# Mutating an antibody Fv against the toxin YacB

The binder covers a patch of YacB, a bacterial type II toxin-antitoxin system toxin, where a helical face meets a short stretch of strand and its neighboring loops. The patch mixes charged side chains with histidines and nonpolar groups. Every structure and binding outcome here is a computational prediction, with nothing measured.

Target: EQNLMAAIELDERIGYSASSLAGQPHKGRNGRVEGTRELVIHPHFVLVYEVDGQWGKVYILRVLHTAQKWP

Starting Fv: VH: QVQLQESGPGLVAPSQSLSITCTVSGFSLTSYEVNWVRQPPGKGLEWLGMIWDAGVTDYNSALKSRLSISKDNSKSQVFLKMNSLHTDDTARYYCAREIYEILDYWGQGTTLTVSS VL: DIVLTQSPASLSASVGETVTITCRASGNIYGFLAWYQQKQGKSPQLLVYYASSLADGVPSRFSGSGSGTQYSLKINSLQPDDFGSYYCQHSMDGPYTFGGGTKLEIK

In silico complex, binder last:
């Protein structure tokens, strides 16, 4: 039940975040992998994506658990 | 050592414009976001806006038409500009560093008084 | 915009007591909730991020909890140094907002 609610929340955040990036593709931060960008979508989770400036498209690559204590 | 320091004019007349500078050290503006927050005397904190590492900005909805945030990465400076000042804009103005949606370091703040 | 409603607005308590401050959000903020302490004449300082994670150097007598729209900060065994103002703040998509604050006075 708790795991199901967390999965539903993360799925909701992926959808909202993808829509937000369509409007503002550069509002994330530089990703840990060269050529990628990251946007925090849920506590401890980032959406990793690329921006194709030639066509103005955003490519969602994966969702990662940061595994990093912040700050 | 992470530091943020605000500097501004101190006293400004109504209807004029404000420019406050946040000078940062110990981190790069290409890797962190910066937020602006103000606090009127005796009152609570009010978020003003932010600038992302790539220069995208976001603003307080009620103040959006009067605010502009920009930065100069090479000078390690972030700028807050506000037009059409009112006496209600009298407050202490802070800049704060953000990483992963967390505001972890704050400047000391600088006081702006708007008075004729 | 998400509105954060903090309660109580003010609170008096004795050293050694346990207190709880609440923050209610007008919509789901998915745990993007931080707590700040501000002592008189000082800048705010981060206490808790992501609803329940303690910032570095924060004593373990502070704890945050909550999810969805309901969040709280608990301070066990109050110390004289704990008096001041406390603010919640969300960072779930812009614009961010702060709660109205809670002034904690030590008797």
């Amino acid at each position: 039940e708790q795991n199901l609610m967390a999965a539903i929340e993360l799925d909701e955040r992926i959808g909202y975040s993808a829509s937000s990036l369509a409007g503002q593709p550069h509002k994330g931060r530089n990703g840990r992998v060269e050529g990628t960008r990251e946007l925090v979508i849920h506590p401890h989770f980032v959406l990793v994506y690329e921006v194709d400036g030639q066509w103005g498209k955003v490519y969602i690559l994966r969702v990662l658990h940061t595994a990093q204590k912040w700050p | 050592q992470v530091q943020l320091q605000e500097s501004g004019p101190g006293l400004v007349a109504p209807s004029q414009s404000l420019s406050i500078t946040c000078t940062v050290s110990g981190f790069s503006l290409t890797s962190y976001e910066v937020n602006w927050v103000r606090q009127p005397p005796g009152k609570g904190l009010e978020w003003l806006g932010m600038i992302w590492d790539a220069g995208v900005t976001d603003y307080n909805s009620a103040l959006k038409s009067r605010l502009s945030i920009s930065k100069d990465n090479s000078k390690s400076q972030v700028f807050l500009k506000m037009n059409s000042l009112h006496t209600d804009d009298t407050a202490r103005y802070y800049c704060a560093r953000e990483i992963y949606e967390i505001l972890d370091y704050w400047g000391q703040g600088t006081t702006l008084t708007v008075s004729s | 915009d998400i509105v954060l409603t903090q309660s109580p607005a003010s609170l008096s308590a004795s050293v050694g007591e346990t207190v709880t401050i609440t923050c209610r959000a007008s919509g789901n903020i998915y745990g993007f909730l931080a707590w700040y302490q501000q002592k008189q004449g000082k800048s705010p300082q981060l206490l808790v991020y992501y609803a329940s994670s303690l910032a570095d150097g924060v004593p373990s007598r502070f704890s945050g909890s909550g999810s969805g729209t309901q969040y709280s900060l608990k301070i066990n065994s109050l110390q004289p140094d704990d008096f001041g103002s406390y603010y919640c703040q969300h960072s779930m998509d812009g614009p961010y907002t702060f709660g109205g604050g809670t002034k904690l006075e030590i008797k």

The prefixes H: and L: mark the binder's heavy and light chains, and unprefixed residues belong to the target. Numbering is sequential along each chain. The starting Fv is the first running best.

## Trial 1

The framework residue L:Y49 rests against W70. What does L:Y49->W do?

Result: Predicted affinity decreases sharply. No reliable pose emerges, so the cause is uncertain, but the larger indole may not fit here.

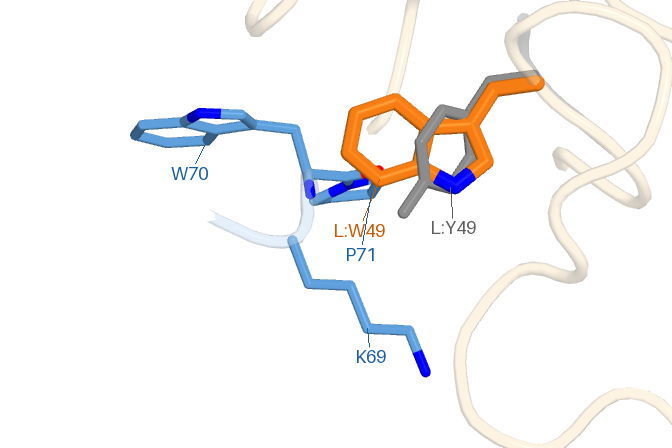
L:Y49->W laid onto the earlier pose near K69, W70 and P71, with the old side chain gray, the new one orange and target residues blue. Dashes in these pictures mark polar contacts in a single prediction; the description keeps to bonds found in a majority of the models.

## Trial 2

In CDR-H3, H:Y100 lies against R29, V40 and W70 and hydrogen-bonds to E38. How does H:Y100->N compare?

Result: It scores level with the running best and is not kept. Asparagine retains only V40, which suggests that the tyrosine's other contacts add little on balance.

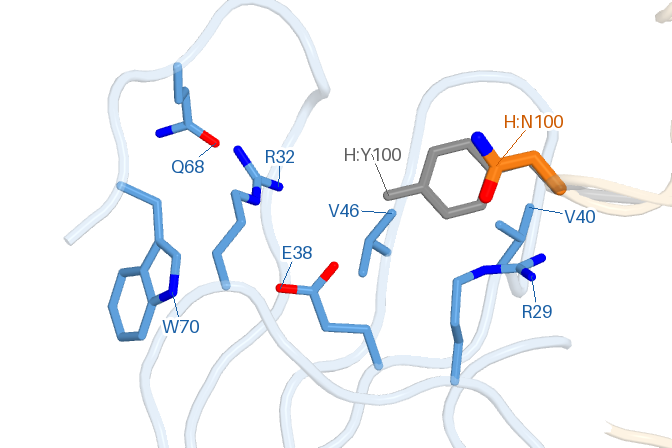
H:Y100->N with R29, E38, V40 and W70.

## Trial 3

L:Y30, in CDR-L1, contacts E9, R13 and H42 and hydrogen-bonds to E12. What follows from L:Y30->I?

Result: The variant underperforms in silico. Isoleucine still meets E9 and R13 but loses H42 and the bond to E12. The tyrosine's reach and hydroxyl probably suit this polar surface better.

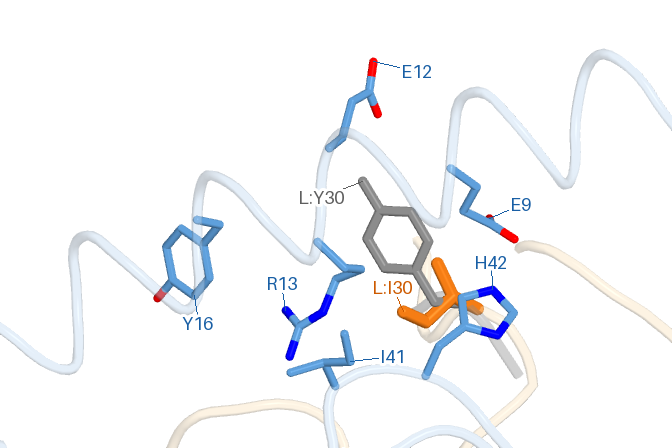
L:Y30->I with E9, E12, R13 and H42.

## Trial 4

H:Y100 still touches R29, E38, V40 and W70. What is the effect of H:Y100->D?

Result: Computed binding is about unchanged, and the running best stands. Aspartate keeps V40 and forms a salt bridge with R29, while H:E33 loses its own bridge to that arginine. One ion pair may simply replace another.

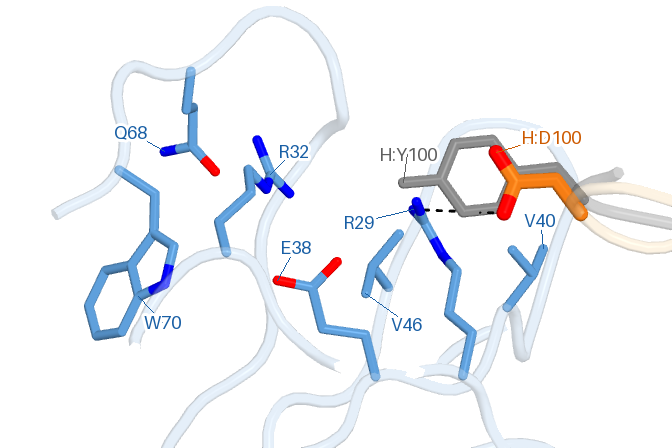
H:Y100->D with R29, E38, V40 and W70.

## Trial 5

H:Y100 covers the area around V40, and L:Y30 spans the helix and H42. How do H:Y100->G and L:Y30->G fare together?

Result: The pair scores far below the running best, with no dependable pose. Glycine removes side-chain contacts and loosens loops, so either mutation could be responsible, although trial 3 makes the loss of L:Y30 a plausible contributor.

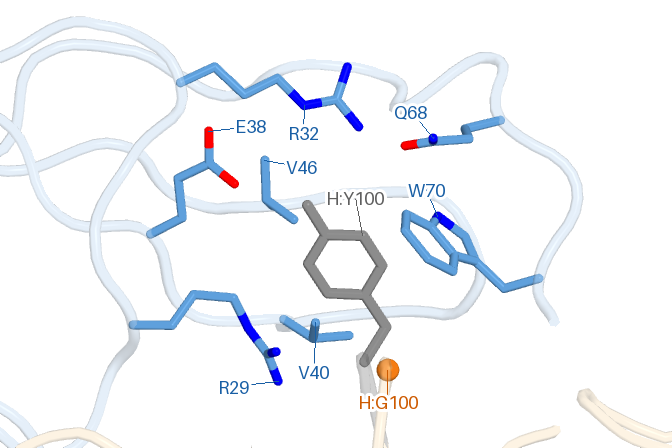
H:Y100->G laid onto the earlier pose near R29, V40 and W70.

## Trial 6

H:I102, in CDR-H3, leans on W70. What happens with H:I102->E?

Result: Computed binding goes down steeply, and the binder cannot be placed with confidence. A carboxylate in a nonpolar setting may be costly to strip of water.

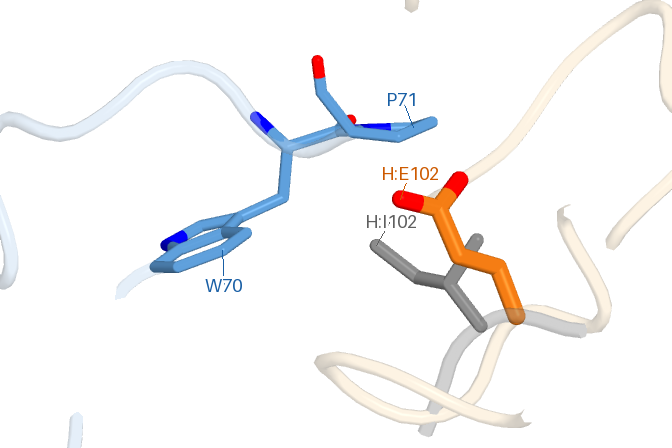
H:I102->E laid onto the earlier pose beside W70 and P71.

## Trial 7

H:Y100 and L:Y49 both touch W70. What comes of combining H:Y100->H with L:Y49->Q?

Result: The variant is greatly inferior by the score, and its pose is unresolved. Since H:100 has tolerated two replacements and L:49 has already proved sensitive, suspicion leans toward the glutamine, but neither mutation is isolated.

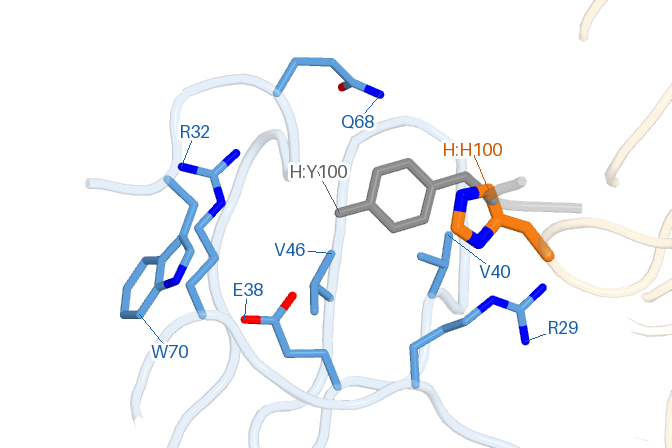
H:Y100->H with R29, E38, V40 and W70.

## Trial 8

H:V56, in CDR-H2, touches H26 and K27, while H:Y100 meets R29, E38, V40 and W70. How does H:V56->Y with H:Y100->D perform?

Result: Predicted affinity increases, and both mutations enter the running best. H:Y56 lies along Q24, H26 and K27 and hydrogen-bonds to the H26 backbone, and H:A54 now touches H26 too. H:D100 contacts V40 and again takes over the R29 salt bridge from H:E33.

Because the aspartate alone was neutral in trial 4, the gain probably comes from the tyrosine covering more of this loop, perhaps in cooperation with the aspartate.

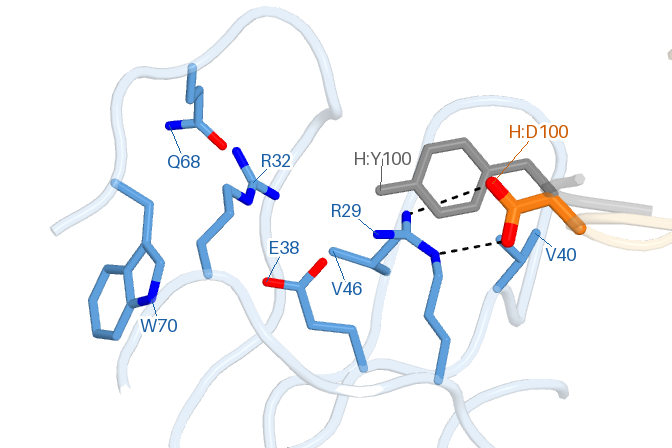
H:Y100->D, one of the two mutations, with R29, E38, V40 and W70.

## Trial 9

H:D100 now pairs with R29 and sits against V40. What does H:D100->T change?

Result: The variant underperforms badly in silico. Threonine keeps only V40, and H:Y56 loses both K27 and its hydrogen bond to H26, although H:E33 and H:D53 regain salt bridges.

Missing charge is an incomplete explanation, since neutral tyrosine and asparagine matched aspartate in the starting Fv. The new arrangement may depend more on aspartate, or the branched threonine may shift the loop.

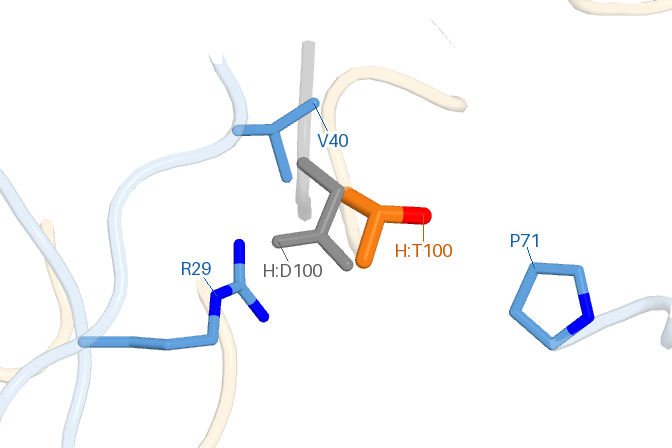
H:D100->T with R29, V40 and P71.

## Trial 10

H:Y56 covers Q24, H26 and K27, whereas H:E101 only grazes V40. Where does H:Y56->K with H:E101->S rank?

Result: It scores well below the running best. Lysine finds no lasting contact, serine still just brushes V40, and H:A54, L:Y30 and L:D93 each lose an interaction. Trading a ring for a positive charge near K27 is a likely cause, though the serine may share the blame.

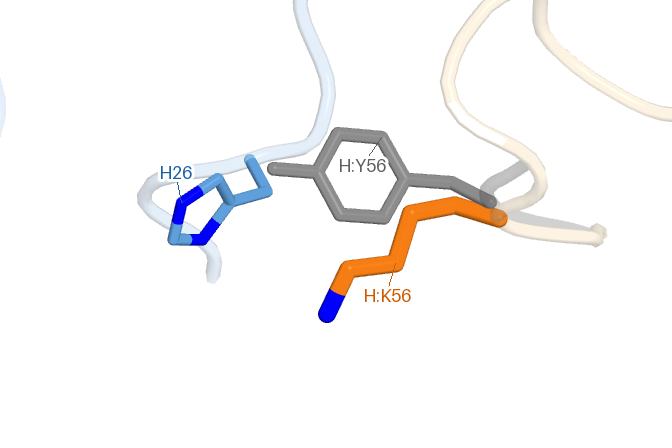
H:Y56->K near H26, with the old binder laid onto the new pose.

## Trial 11

L:F32, in CDR-L1, nestles against V40, I41, H42 and P43, and H:Y56 lines the loop around H26. What do H:Y56->K and L:F32->Y do together?

Result: Predicted affinity decreases greatly, and no trustworthy pose is found. The lysine is common to this trial and the previous one, which points toward it. An added hydroxyl might also crowd the strand, but that is not tested separately.

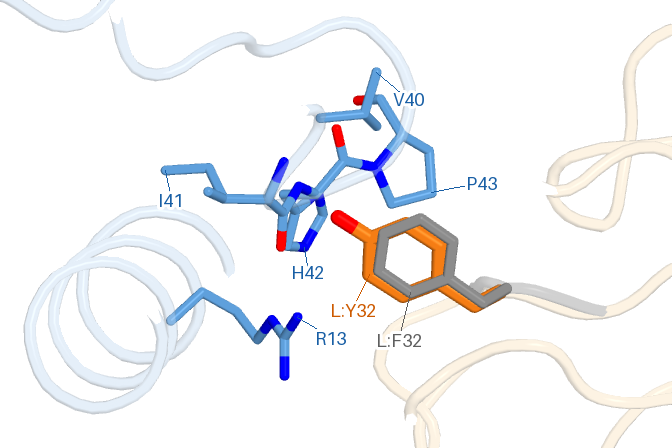
L:F32->Y laid onto the earlier pose with R13, V40, I41, H42 and P43.

## Trial 12

H:E101, in CDR-H3, makes only glancing contact with V40. How does H:E101->K fare?

Result: It outperforms the running best in silico and is carried forward. The lysine ends up near R13, a like charge that would normally repel it, while L:S53 gains a hydrogen bond to H44. The lysine's own contacts do not explain the gain, which may be indirect.

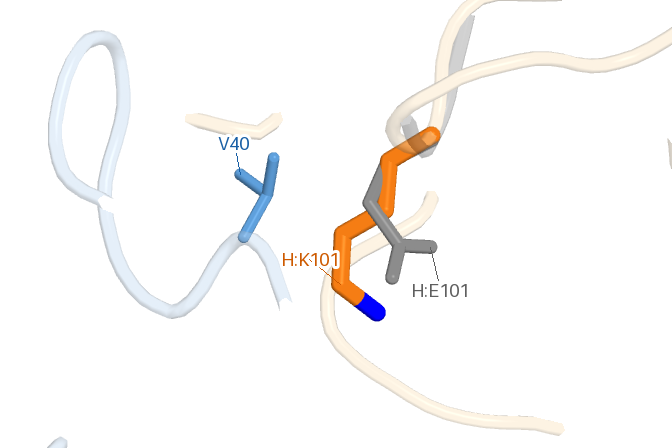
H:E101->K with V40.

## Trial 13

L:M92, in CDR-L3, lightly brushes R13. What is the effect of L:M92->E?

Result: Predicted affinity holds about steady, so methionine stays. Glutamate lies against R13 and forms a salt bridge with it, and L:D93 gains one with K27. Exposed ion pairs may barely repay the cost of displacing water.

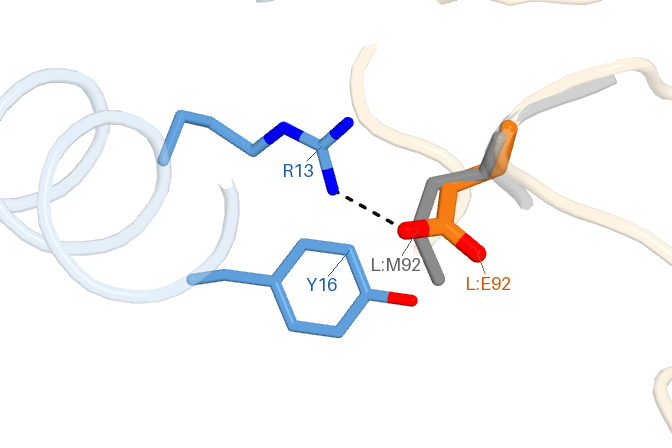
L:M92->E with R13 and Y16.

## Trial 14

H:Y56 contacts Q24, H26 and K27, and L:D93 rests on Y16. What follows from H:Y56->S with L:D93->Y?

Result: Computed binding goes down. Serine scarcely reaches H26 and K27, the new tyrosine holds no stable contact, and H:A54 loses H26, although H:D53 recovers contacts with R29, N30 and R37. Reduced coverage of the loop is a plausible cause, but either mutation may contribute.

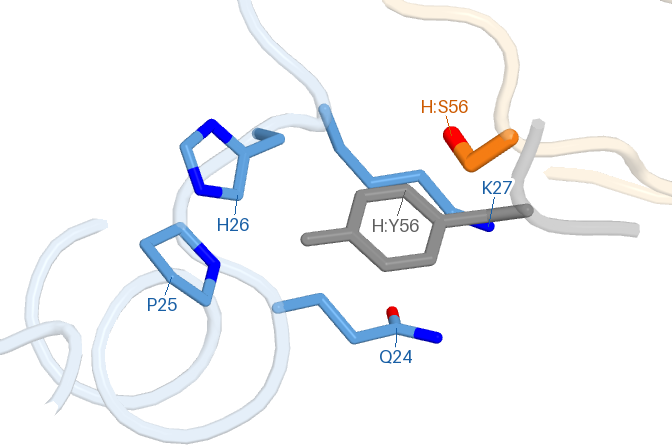
H:Y56->S with Q24, P25, H26 and K27.

## Trial 15

H:D53, in CDR-H2, now only skims H26, K27 and R29. What does H:D53->S do?

Result: The variant is superior by the score and becomes the running best. Serine makes no persistent target contact, and the bond between L:S53 and H44 disappears, so the contacts leave the gain unexplained. Removing a poorly paired charge from the interface's edge may help.

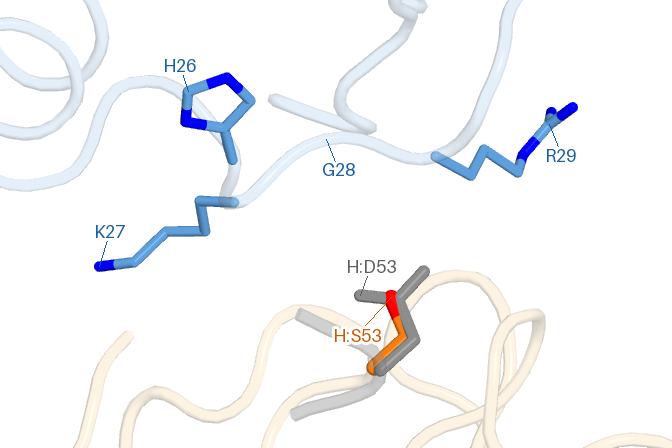
H:D53->S with H26, K27, G28 and R29.

## The best design

The best design carries H:D53->S, H:V56->Y, H:Y100->D and H:E101->K. It scores far above the starting Fv, and its interface is predicted with confidence.

Sequence: VH: QVQLQESGPGLVAPSQSLSITCTVSGFSLTSYEVNWVRQPPGKGLEWLGMIWSAGYTDYNSALKSRLSISKDNSKSQVFLKMNSLHTDDTARYYCAREIDKILDYWGQGTTLTVSS VL: DIVLTQSPASLSASVGETVTITCRASGNIYGFLAWYQQKQGKSPQLLVYYASSLADGVPSRFSGSGSGTQYSLKINSLQPDDFGSYYCQHSMDGPYTFGGGTKLEIK

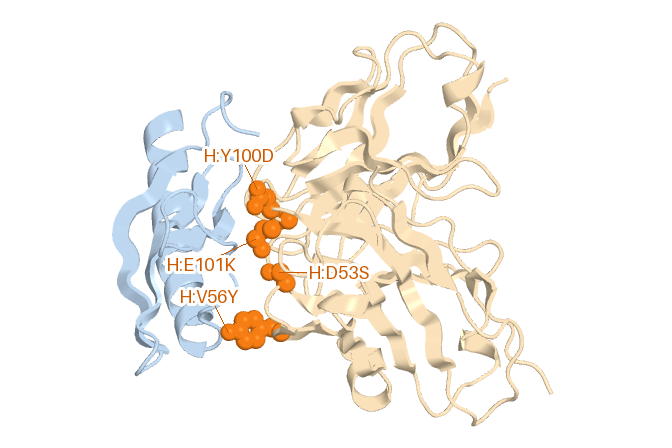
The whole final complex, with the target pale blue, the binder pale orange and side chains that differ from the start as orange spheres.

## What this target wants

The predictions favor aromatic side chains across the patch. Tyrosine at H:56 covers Q24, H26 and K27 and bonds to the backbone, supported by H:W52 and H:A54. Tyrosine at L:30 spans E9, R13 and H42 and bonds to E12. L:F32 covers V40 through P43, and L:Y50 meets P43 and H44, though neither is mutated in isolation.

Charge is favored selectively. With H:Y56 present, aspartate at H:100 pairs with R29 and scores far above threonine. L:D93 pairs with R13, but a second acid at L:92 adds no predicted affinity. Lysine at H:101 and serine at H:53 are preferred for reasons the contacts do not reveal.

The predictions argue against isoleucine at L:30, tryptophan at L:49 and glutamate at H:102, all tested in the starting Fv. On the weaker evidence of paired mutations, they also disfavor lysine or serine at H:56, glutamine at L:49, and glycine at both H:100 and L:30.